Biochemist: The target is pyridoxamine 5'-phosphate oxidase from Mycobacterium, possibly a single domain of it. Its sequence is MAQRELEELSDAECFELLATGRVGRLVYQDDLGPLAVPVNYAMAGHDIVLRVEGGAKQAAMAQPMLAFEVDHVDEGQQSAWSVLVRGPGAEVDMERIPALLREMDGHFPKPWALGIHNVWLRIVPTTITGRRLGGQRRSW
The binder is a 92-residue minibinder, and the starting sequence is MSEEEYEVVDYLLRMFALIIFSMRDEGVGEEEIENLARPYLENYLEEMGEVVRKHSREELLEVYREIARELGHEEEAEETFEKLFRIVEELQ

The predicted pose of the binder on its target:
């Protein structure tokens, strides 16, 4: 039975893949333990920008380190990749958001539901790791 | 307009106003400003459309004018409000 090749990705490859995605998982702790929440995101350079509310908002303010994970599975091509980011997060004040939009070249992370109680969260990666399962290579 | 409706309207209009006025204060050209505001409006096109259907343009301008006054740009309020609706129309 043939096995797909598993490769570890370079930092540059991880950031390239992050730039292609639109949804990831914010990972944090609450009183019940660890959890992951799906969120829309965008990149500002190498930083992750997303919108959070409720428990995720409180966790971001209380925890020195957050995790963020993005993955993709293409069953048709039998390929997959995942990227895990760890780093501190900080709330972005509304007055600073126009400058952030310039950093993101206008790529705007829309929350799942319109709400005035969500905040902008910026995660600064201190570590990034990624893995890829390759599909078939063309031979010629 | 209910308190919750007002908060949504204020948020949508305020973010647009922040984009326009902060960039004008920095001397950014109008074409670049519109290119940065357009993705914001595109992402909220459904919400903006609902706001426009539910409220008169006069009501929305009143909210927007107050925002512009708070930001120190009251005299630009009507002109930039018209820019908002022009961009929304172009996106539809």
Where does it sit on the target?

Structural biologist: Two binder helices are modelled against a mixed surface. The target contributes a helix with Met94, Glu95, Ile97, Pro98, Leu101 and Arg102, loops running through Gly106, Phe108, Lys110 and Pro111 and through Gly115, Ile116 and Asn118, and the strand residues Arg51 and Trp120. Binder helix 1 lies mostly along the greasy target helix, while helix 2 faces Arg102, Phe108 and the loops. Every structure and every binding outcome we discuss comes from a prediction model, not from an experiment.

Biochemist: The first mutation is Leu18 to Phe, in helix 1 of the binder. What happens?

Structural biologist: It is less likely to bind, by the model, so the starting design remains the incumbent. Leu18 packs against the target's Met94. Phe18 keeps that contact and adds Glu95, but the binder's Tyr11 loses its own packing on Met94. The bulkier ring may fit less comfortably here, even though it touches more.

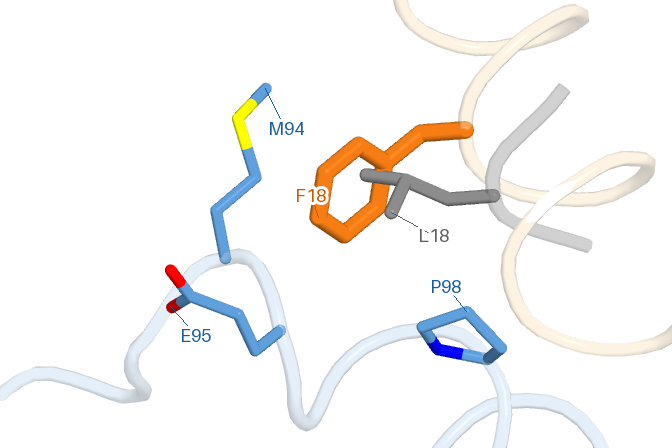
Close-up of Leu18 to Phe, with the old side chain in gray, the new one in orange, and target residues Met94, Glu95 and Pro98 in blue. Dashes in these pictures mark polar contacts in a single prediction; the text goes by what most predictions agree on, which may be fewer bonds.

Biochemist: Next is Pro39 to Leu, in helix 2.

Structural biologist: This one is predicted to improve binding, and it becomes the incumbent. Pro39 only grazes the target's Gly106, whereas Leu39 packs against it. Elsewhere, the binder's Val28 gains packing on Arg102 as Glu26 gives up a salt bridge to that same arginine. Proline is usually a poor fit within a helix, so removing it may help as much as the new contact does.

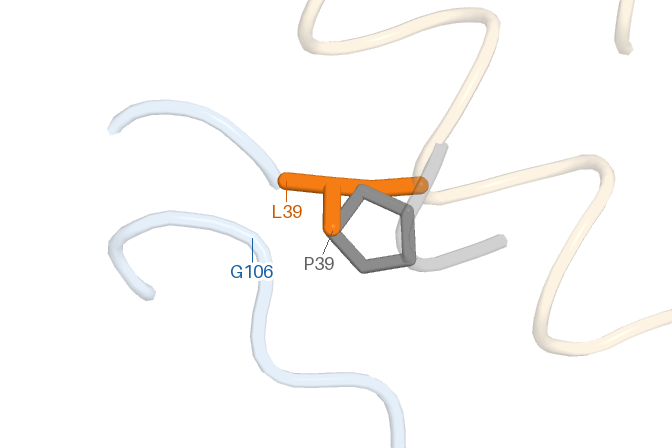
Close-up of Pro39 to Leu, with target residue Gly106.

Biochemist: With Leu39 in place, Glu7 to Asp is tried in helix 1. Same charge, shorter side chain.

Structural biologist: The predicted effect is neutral, so the mutation is not carried forward. Glu7 packs on the target's Ile116, and Asp7 hardly reaches it, as expected from its shorter side chain. Leu39 gains packing on Phe108, while the binder's Glu47 loses a salt bridge with Lys110. Nothing here suggests that the binding depends on the reach of residue 7.

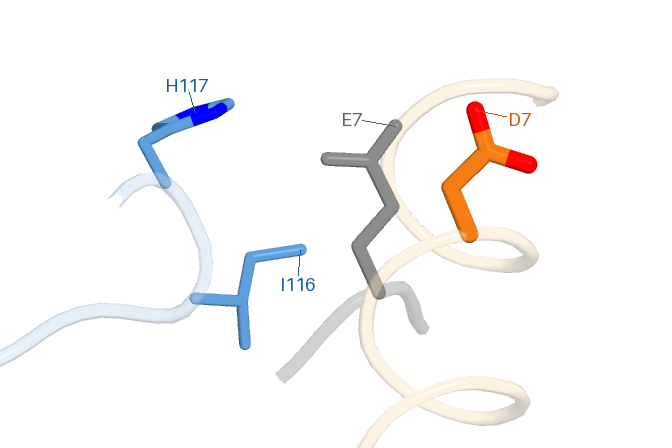
Close-up of Glu7 to Asp, with target residues Ile116 and His117.

Biochemist: Then Met48 to Gln, further along helix 2.

Structural biologist: It outperforms the incumbent in silico and takes its place. Met48 has no lasting contact with the target, but the side chain of Gln48 hydrogen-bonds to the backbone of Gly115. Tyr11 also gains packing on Asn118 and a side-chain hydrogen bond to that residue's backbone, and Leu36 gains packing on Leu101. There are losses too: Glu7 leaves Ile116, Asn43 loses a hydrogen bond from its own backbone to Lys110, and Tyr44 loses one to Arg51. A plausible reason for the gain is that a polar side chain can satisfy exposed loop backbone where methionine cannot.

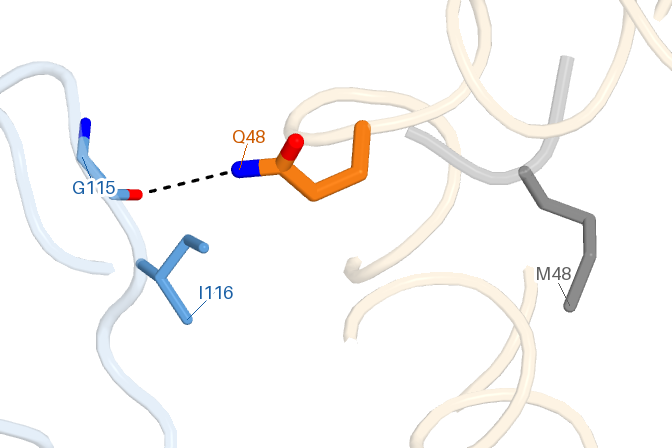
Close-up of Met48 to Gln, with the old binder laid onto the new pose and target residues Gly115 and Ile116.

Biochemist: Back to position 39, now Leu39 to Thr.

Structural biologist: Binding is predicted to be about the same, so Leu39 stays. Leucine packs on both Gly106 and Phe108, and the smaller threonine keeps only Phe108. Asn43 gains a hydrogen bond to Lys110, while Met23 loses Pro98 and Leu36 loses Arg102. Since threonine does about as well, a large greasy side chain does not look essential at this position.

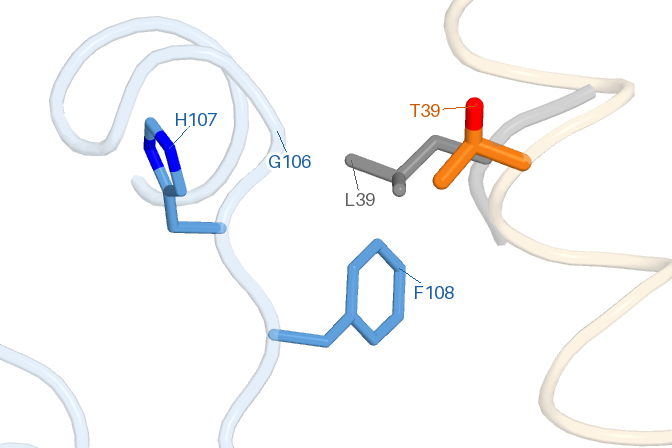
Close-up of Leu39 to Thr, with target residues Gly106, His107 and Phe108.

Biochemist: What about Asn43 to Asp, which puts a negative charge in helix 2?

Structural biologist: The model sees no real difference, and Asn43 is retained. Asparagine packs on Phe108. Aspartate does the same and adds a salt bridge with the target's Arg51, as its charge would allow. Against that, Leu39 loses Gly106, Tyr40 loses Phe108, and Glu46 loses a salt bridge with Lys110. The new charge pair may simply be offset by those losses.

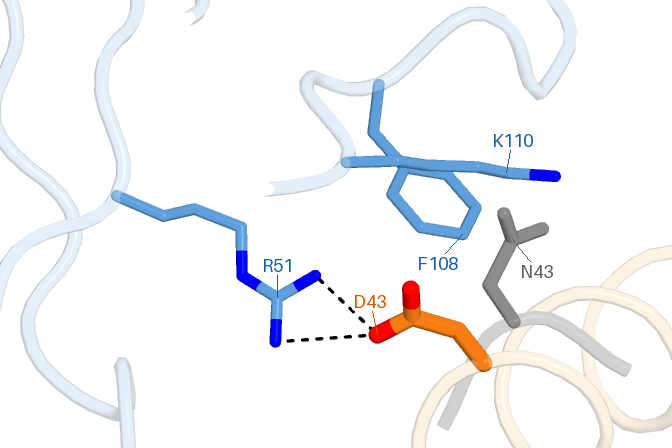
Close-up of Asn43 to Asp, with target residues Arg51, Phe108 and Lys110.

Biochemist: Now a charge reversal in helix 2: Glu47 to Lys.

Structural biologist: The predicted effect is negative, and Glu47 stays. In the incumbent it forms a salt bridge with Arg51. Lys47 loses that and makes only marginal contact with Pro111 and Leu114. Glu7 regains Ile116 and Gln48 gains Leu114, but Tyr11 loses its packing on Asn118 and its hydrogen bonds to the Asn118 backbone and to Trp120. Placing a positive charge near Arg51 and Lys110 is probably unfavorable.

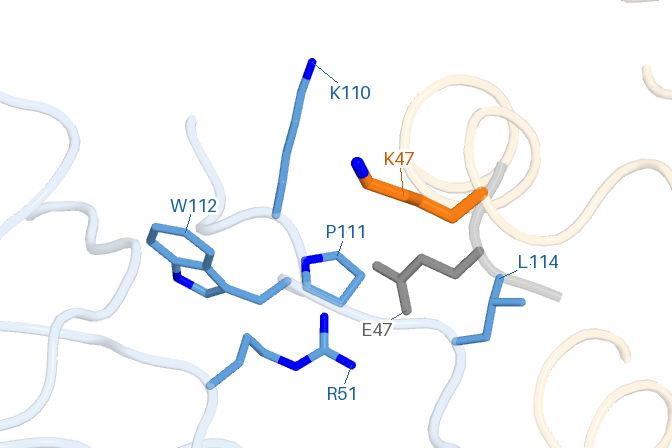
Close-up of Glu47 to Lys, with target residues Arg51, Lys110, Pro111, Trp112 and Leu114.

Biochemist: In helix 1, Arg14 to His.

Structural biologist: It underperforms in silico, so Arg14 is kept. Arginine packs on Met94, and so does histidine, with no other change in the listed contacts. The contacts therefore don't explain the drop.

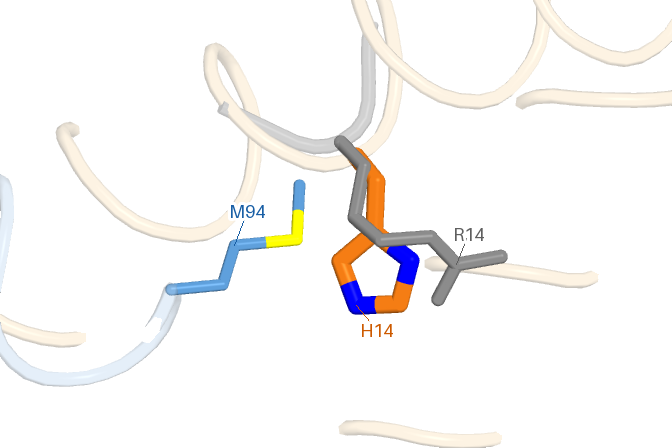
Close-up of Arg14 to His, with target residue Met94.

Biochemist: The next round makes two mutations together in helix 2, Glu32 to Asp and Glu47 to Pro.

Structural biologist: The pair is predicted to impair binding, and neither mutation is carried forward. Glu32 has a salt bridge with Arg102, and Asp32 has no stable contact. Glu47 has its salt bridge with Arg51, and Pro47 barely meets Leu114. Glu26 picks up Arg102 and Tyr44 gains Arg51 and Pro111, while Val8 loses Ile116, Ile19 loses Leu101, and Tyr11 loses its hydrogen bond to the Asn118 backbone. Losing two salt bridges may well be costly, but this round cannot say which mutation matters more.

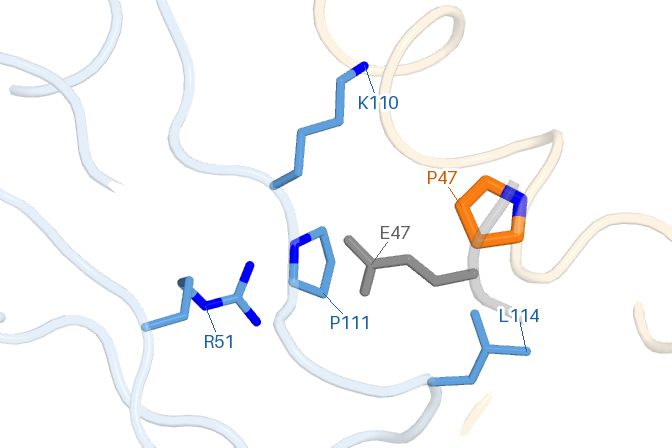
Close-up of Glu47 to Pro, with target residues Arg51, Lys110, Pro111 and Leu114.

Biochemist: Position 14 again, this time Arg14 to Met.

Structural biologist: It is much less likely to bind, by the model, and Arg14 stays. Arginine packs on Met94, but for the methionine variant the model cannot settle on a reliable placement, so there are no new contacts to interpret. Matching a greasy residue to Met94 is evidently not enough in the predictions, and the cause remains open.

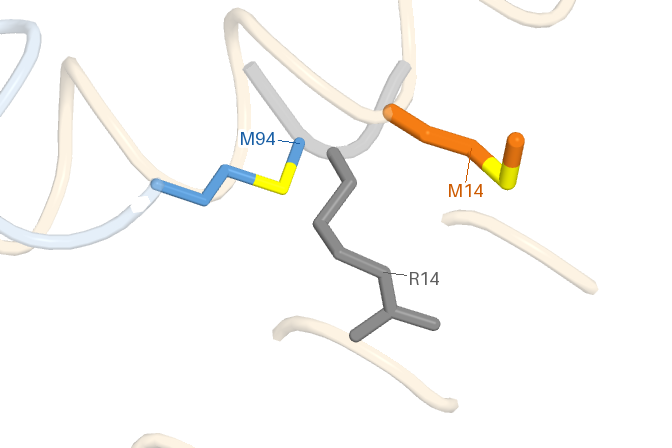
Close-up of Arg14 to Met, with the variant laid onto the earlier design's pose and target residue Met94.

Biochemist: And Leu18 to Asp?

Structural biologist: The predicted effect is strongly negative, so Leu18 remains. In the incumbent, leucine packs on Met94 and Glu95. With aspartate, the binder's position on the target is no longer predicted with confidence. A negative charge suits neither greasy Met94 nor acidic Glu95, which is a likely reason.

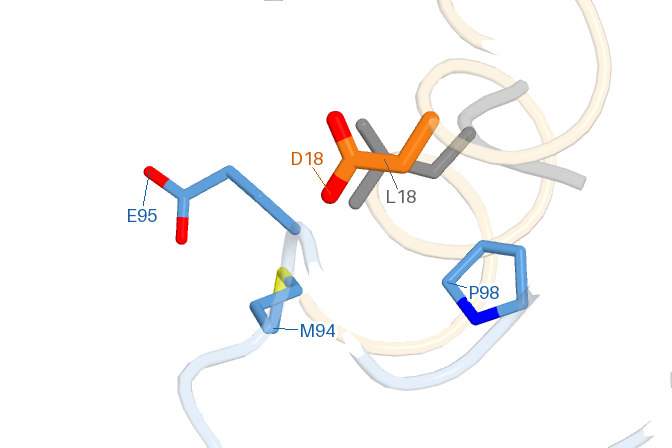
Close-up of Leu18 to Asp, with target residues Met94, Glu95 and Pro98.

Biochemist: Another paired round: Leu41 to Val in helix 2 and Ile67 to Val in helix 3.

Structural biologist: Together they are predicted to improve binding, and both enter the incumbent. Neither position has a steady target contact before or after. Glu4 gains packing on Ile116, and Glu46 loses its salt bridge with Lys110. Those shifts don't clearly account for the gain, and the two valines were not tested separately, so the credit cannot be divided.

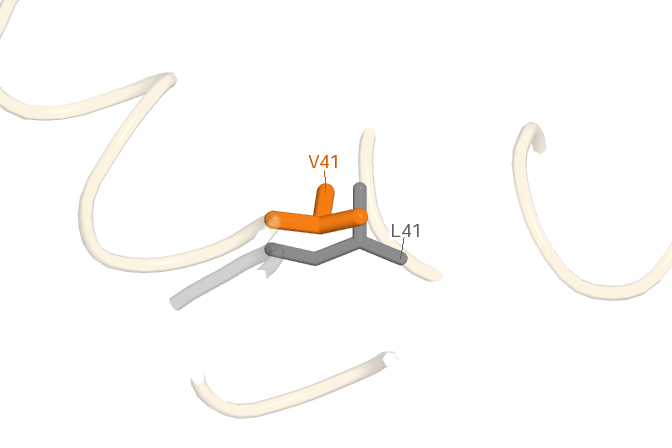
Close-up of Leu41 to Val, with no target residue close enough to be drawn.

Biochemist: Phe16 to Tyr, in helix 1, adds one hydroxyl.

Structural biologist: The model rates it level with the incumbent, which keeps Phe16. Neither side chain has a steady contact with the target, and no other contact changes. The ring is conserved, so a small effect is unsurprising.

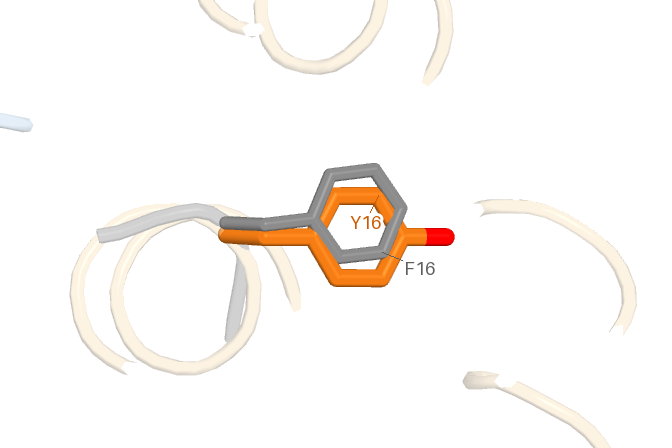
Close-up of Phe16 to Tyr, with no target residue close enough to be drawn.

Biochemist: And Ala68 to Leu, in helix 3?

Structural biologist: Again, no meaningful change is predicted, and Ala68 stays. Both residues lie away from the target, and the contacts are unaltered. The extra bulk seems to be tolerated without helping.

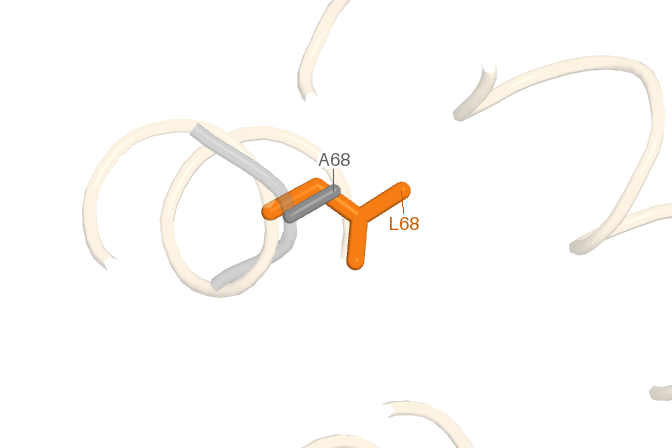
Close-up of Ala68 to Leu, with no target residue close enough to be drawn.

Biochemist: Glu47 to Gln keeps the approximate size but removes the charge.

Structural biologist: It comes out roughly equal to the incumbent, so Glu47 is kept. The salt bridge with Arg51 disappears, and Gln47 has only faint contacts along the loop from Pro111 to Gly115. Glu4 also loses Ile116. A neutral residue is tolerated where lysine is not, which suggests that avoiding positive charge matters more than having the salt bridge.

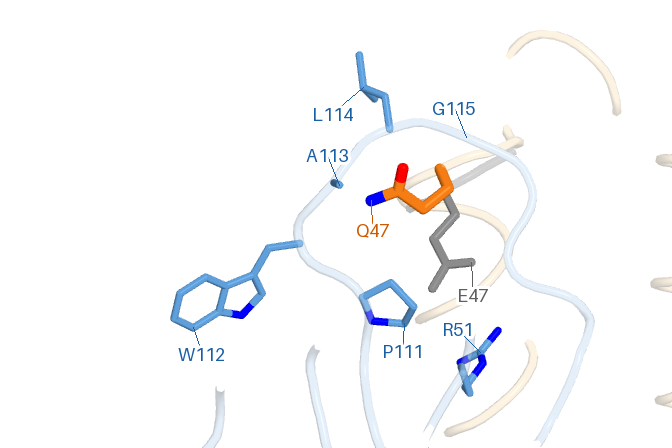
Close-up of Glu47 to Gln, with target residues Arg51, Pro111, Trp112, Ala113, Leu114 and Gly115.

Biochemist: Tyr11 to His, in helix 1.

Structural biologist: Predicted binding holds steady, and Tyr11 stays. Tyrosine packs on Met94 and Asn118 and hydrogen-bonds to the Asn118 backbone and to Trp120. Histidine keeps only the Asn118 packing. Glu7 gains Ile116 and Tyr44 gains Asn118, which may compensate.

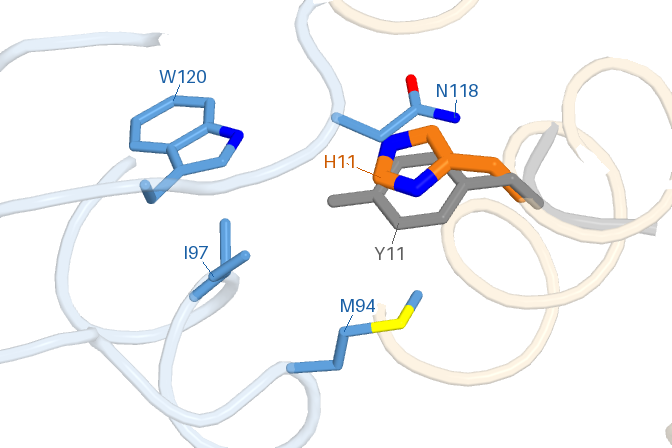
Close-up of Tyr11 to His, with target residues Met94, Ile97, Asn118 and Trp120.

Biochemist: Glu32 to Thr, then, as a single mutation in helix 2.

Structural biologist: This variant is less likely to bind, by the model, and Glu32 stays. Its salt bridge with Arg102 is lost, and Thr32 finds no steady partner. Glu26 takes up Arg102, Glu46 pairs with Lys110, and Glu7 packs on Ile116, yet Tyr11 loses its contacts with Asn118 and Glu47 its salt bridge with Arg51. Threonine cannot supply the lost charge, and the replacements apparently don't make up for it.

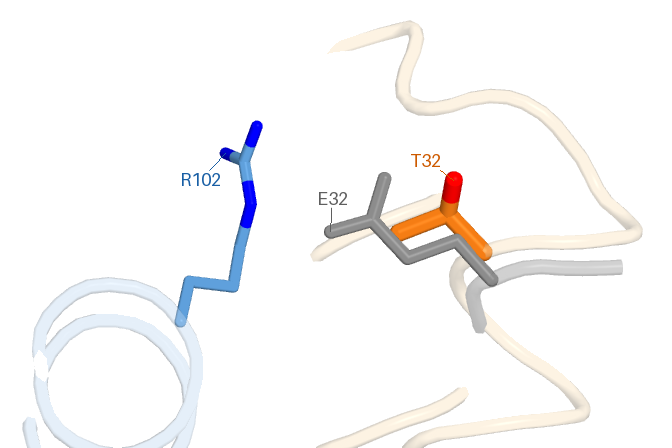
Close-up of Glu32 to Thr, with target residue Arg102.

Biochemist: Which design is the overall best?

Structural biologist: The incumbent carrying Pro39 to Leu, Met48 to Gln, Leu41 to Val and Ile67 to Val. It is predicted to bind far better than the starting design, with a confident modelled interface. Its sequence is MSEEEYEVVDYLLRMFALIIFSMRDEGVGEEEIENLARLYVENYLEEQGEVVRKHSREELLEVYREVARELGHEEEAEETFEKLFRIVEELQ

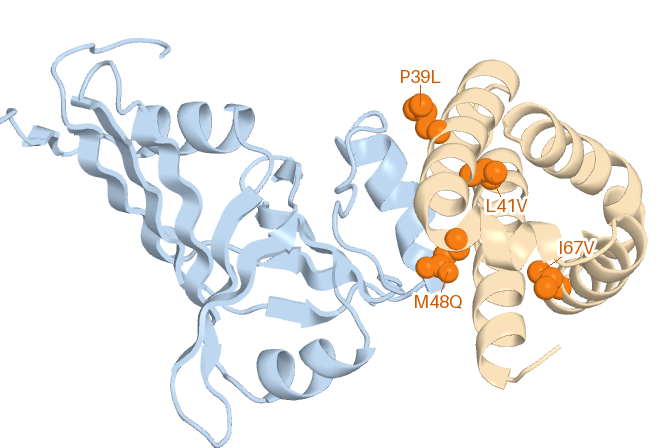
The whole final complex, with the target in pale blue, the binder in pale orange, and the side chains that differ from the start as orange spheres.

Biochemist: So what does this target want from a binder?

Structural biologist: The predictions favor a greasy helix 1 against Met94, Ile97, Pro98 and Leu101, with Val8, Met15, Leu18, Ile19 and Met23 supplying the contacts. Only Leu18 of these is tested: phenylalanine is worse there and aspartate far worse, so a medium-sized, uncharged side chain looks best. Arg14 is also worth keeping, since histidine and especially methionine do worse, for reasons the contacts leave unclear.

On helix 2, acidic residues suit the target's arginines. Glu32 pairs with Arg102, and threonine there is worse; aspartate also fares badly, but only alongside a second mutation. At 47, glutamate or glutamine serves, while lysine should be avoided; proline appears only in that losing pair. Gln48 is favored over methionine, probably for its hydrogen bond to the Gly115 backbone. At 39, leucine beats proline, and threonine does about as well as leucine.

Some contacts look replaceable: Tyr11 tolerates histidine, Asn43 tolerates aspartate, and Glu7 tolerates aspartate. Residues away from the target can matter too, as the paired valines at 41 and 67 suggest, though their separate contributions are unknown.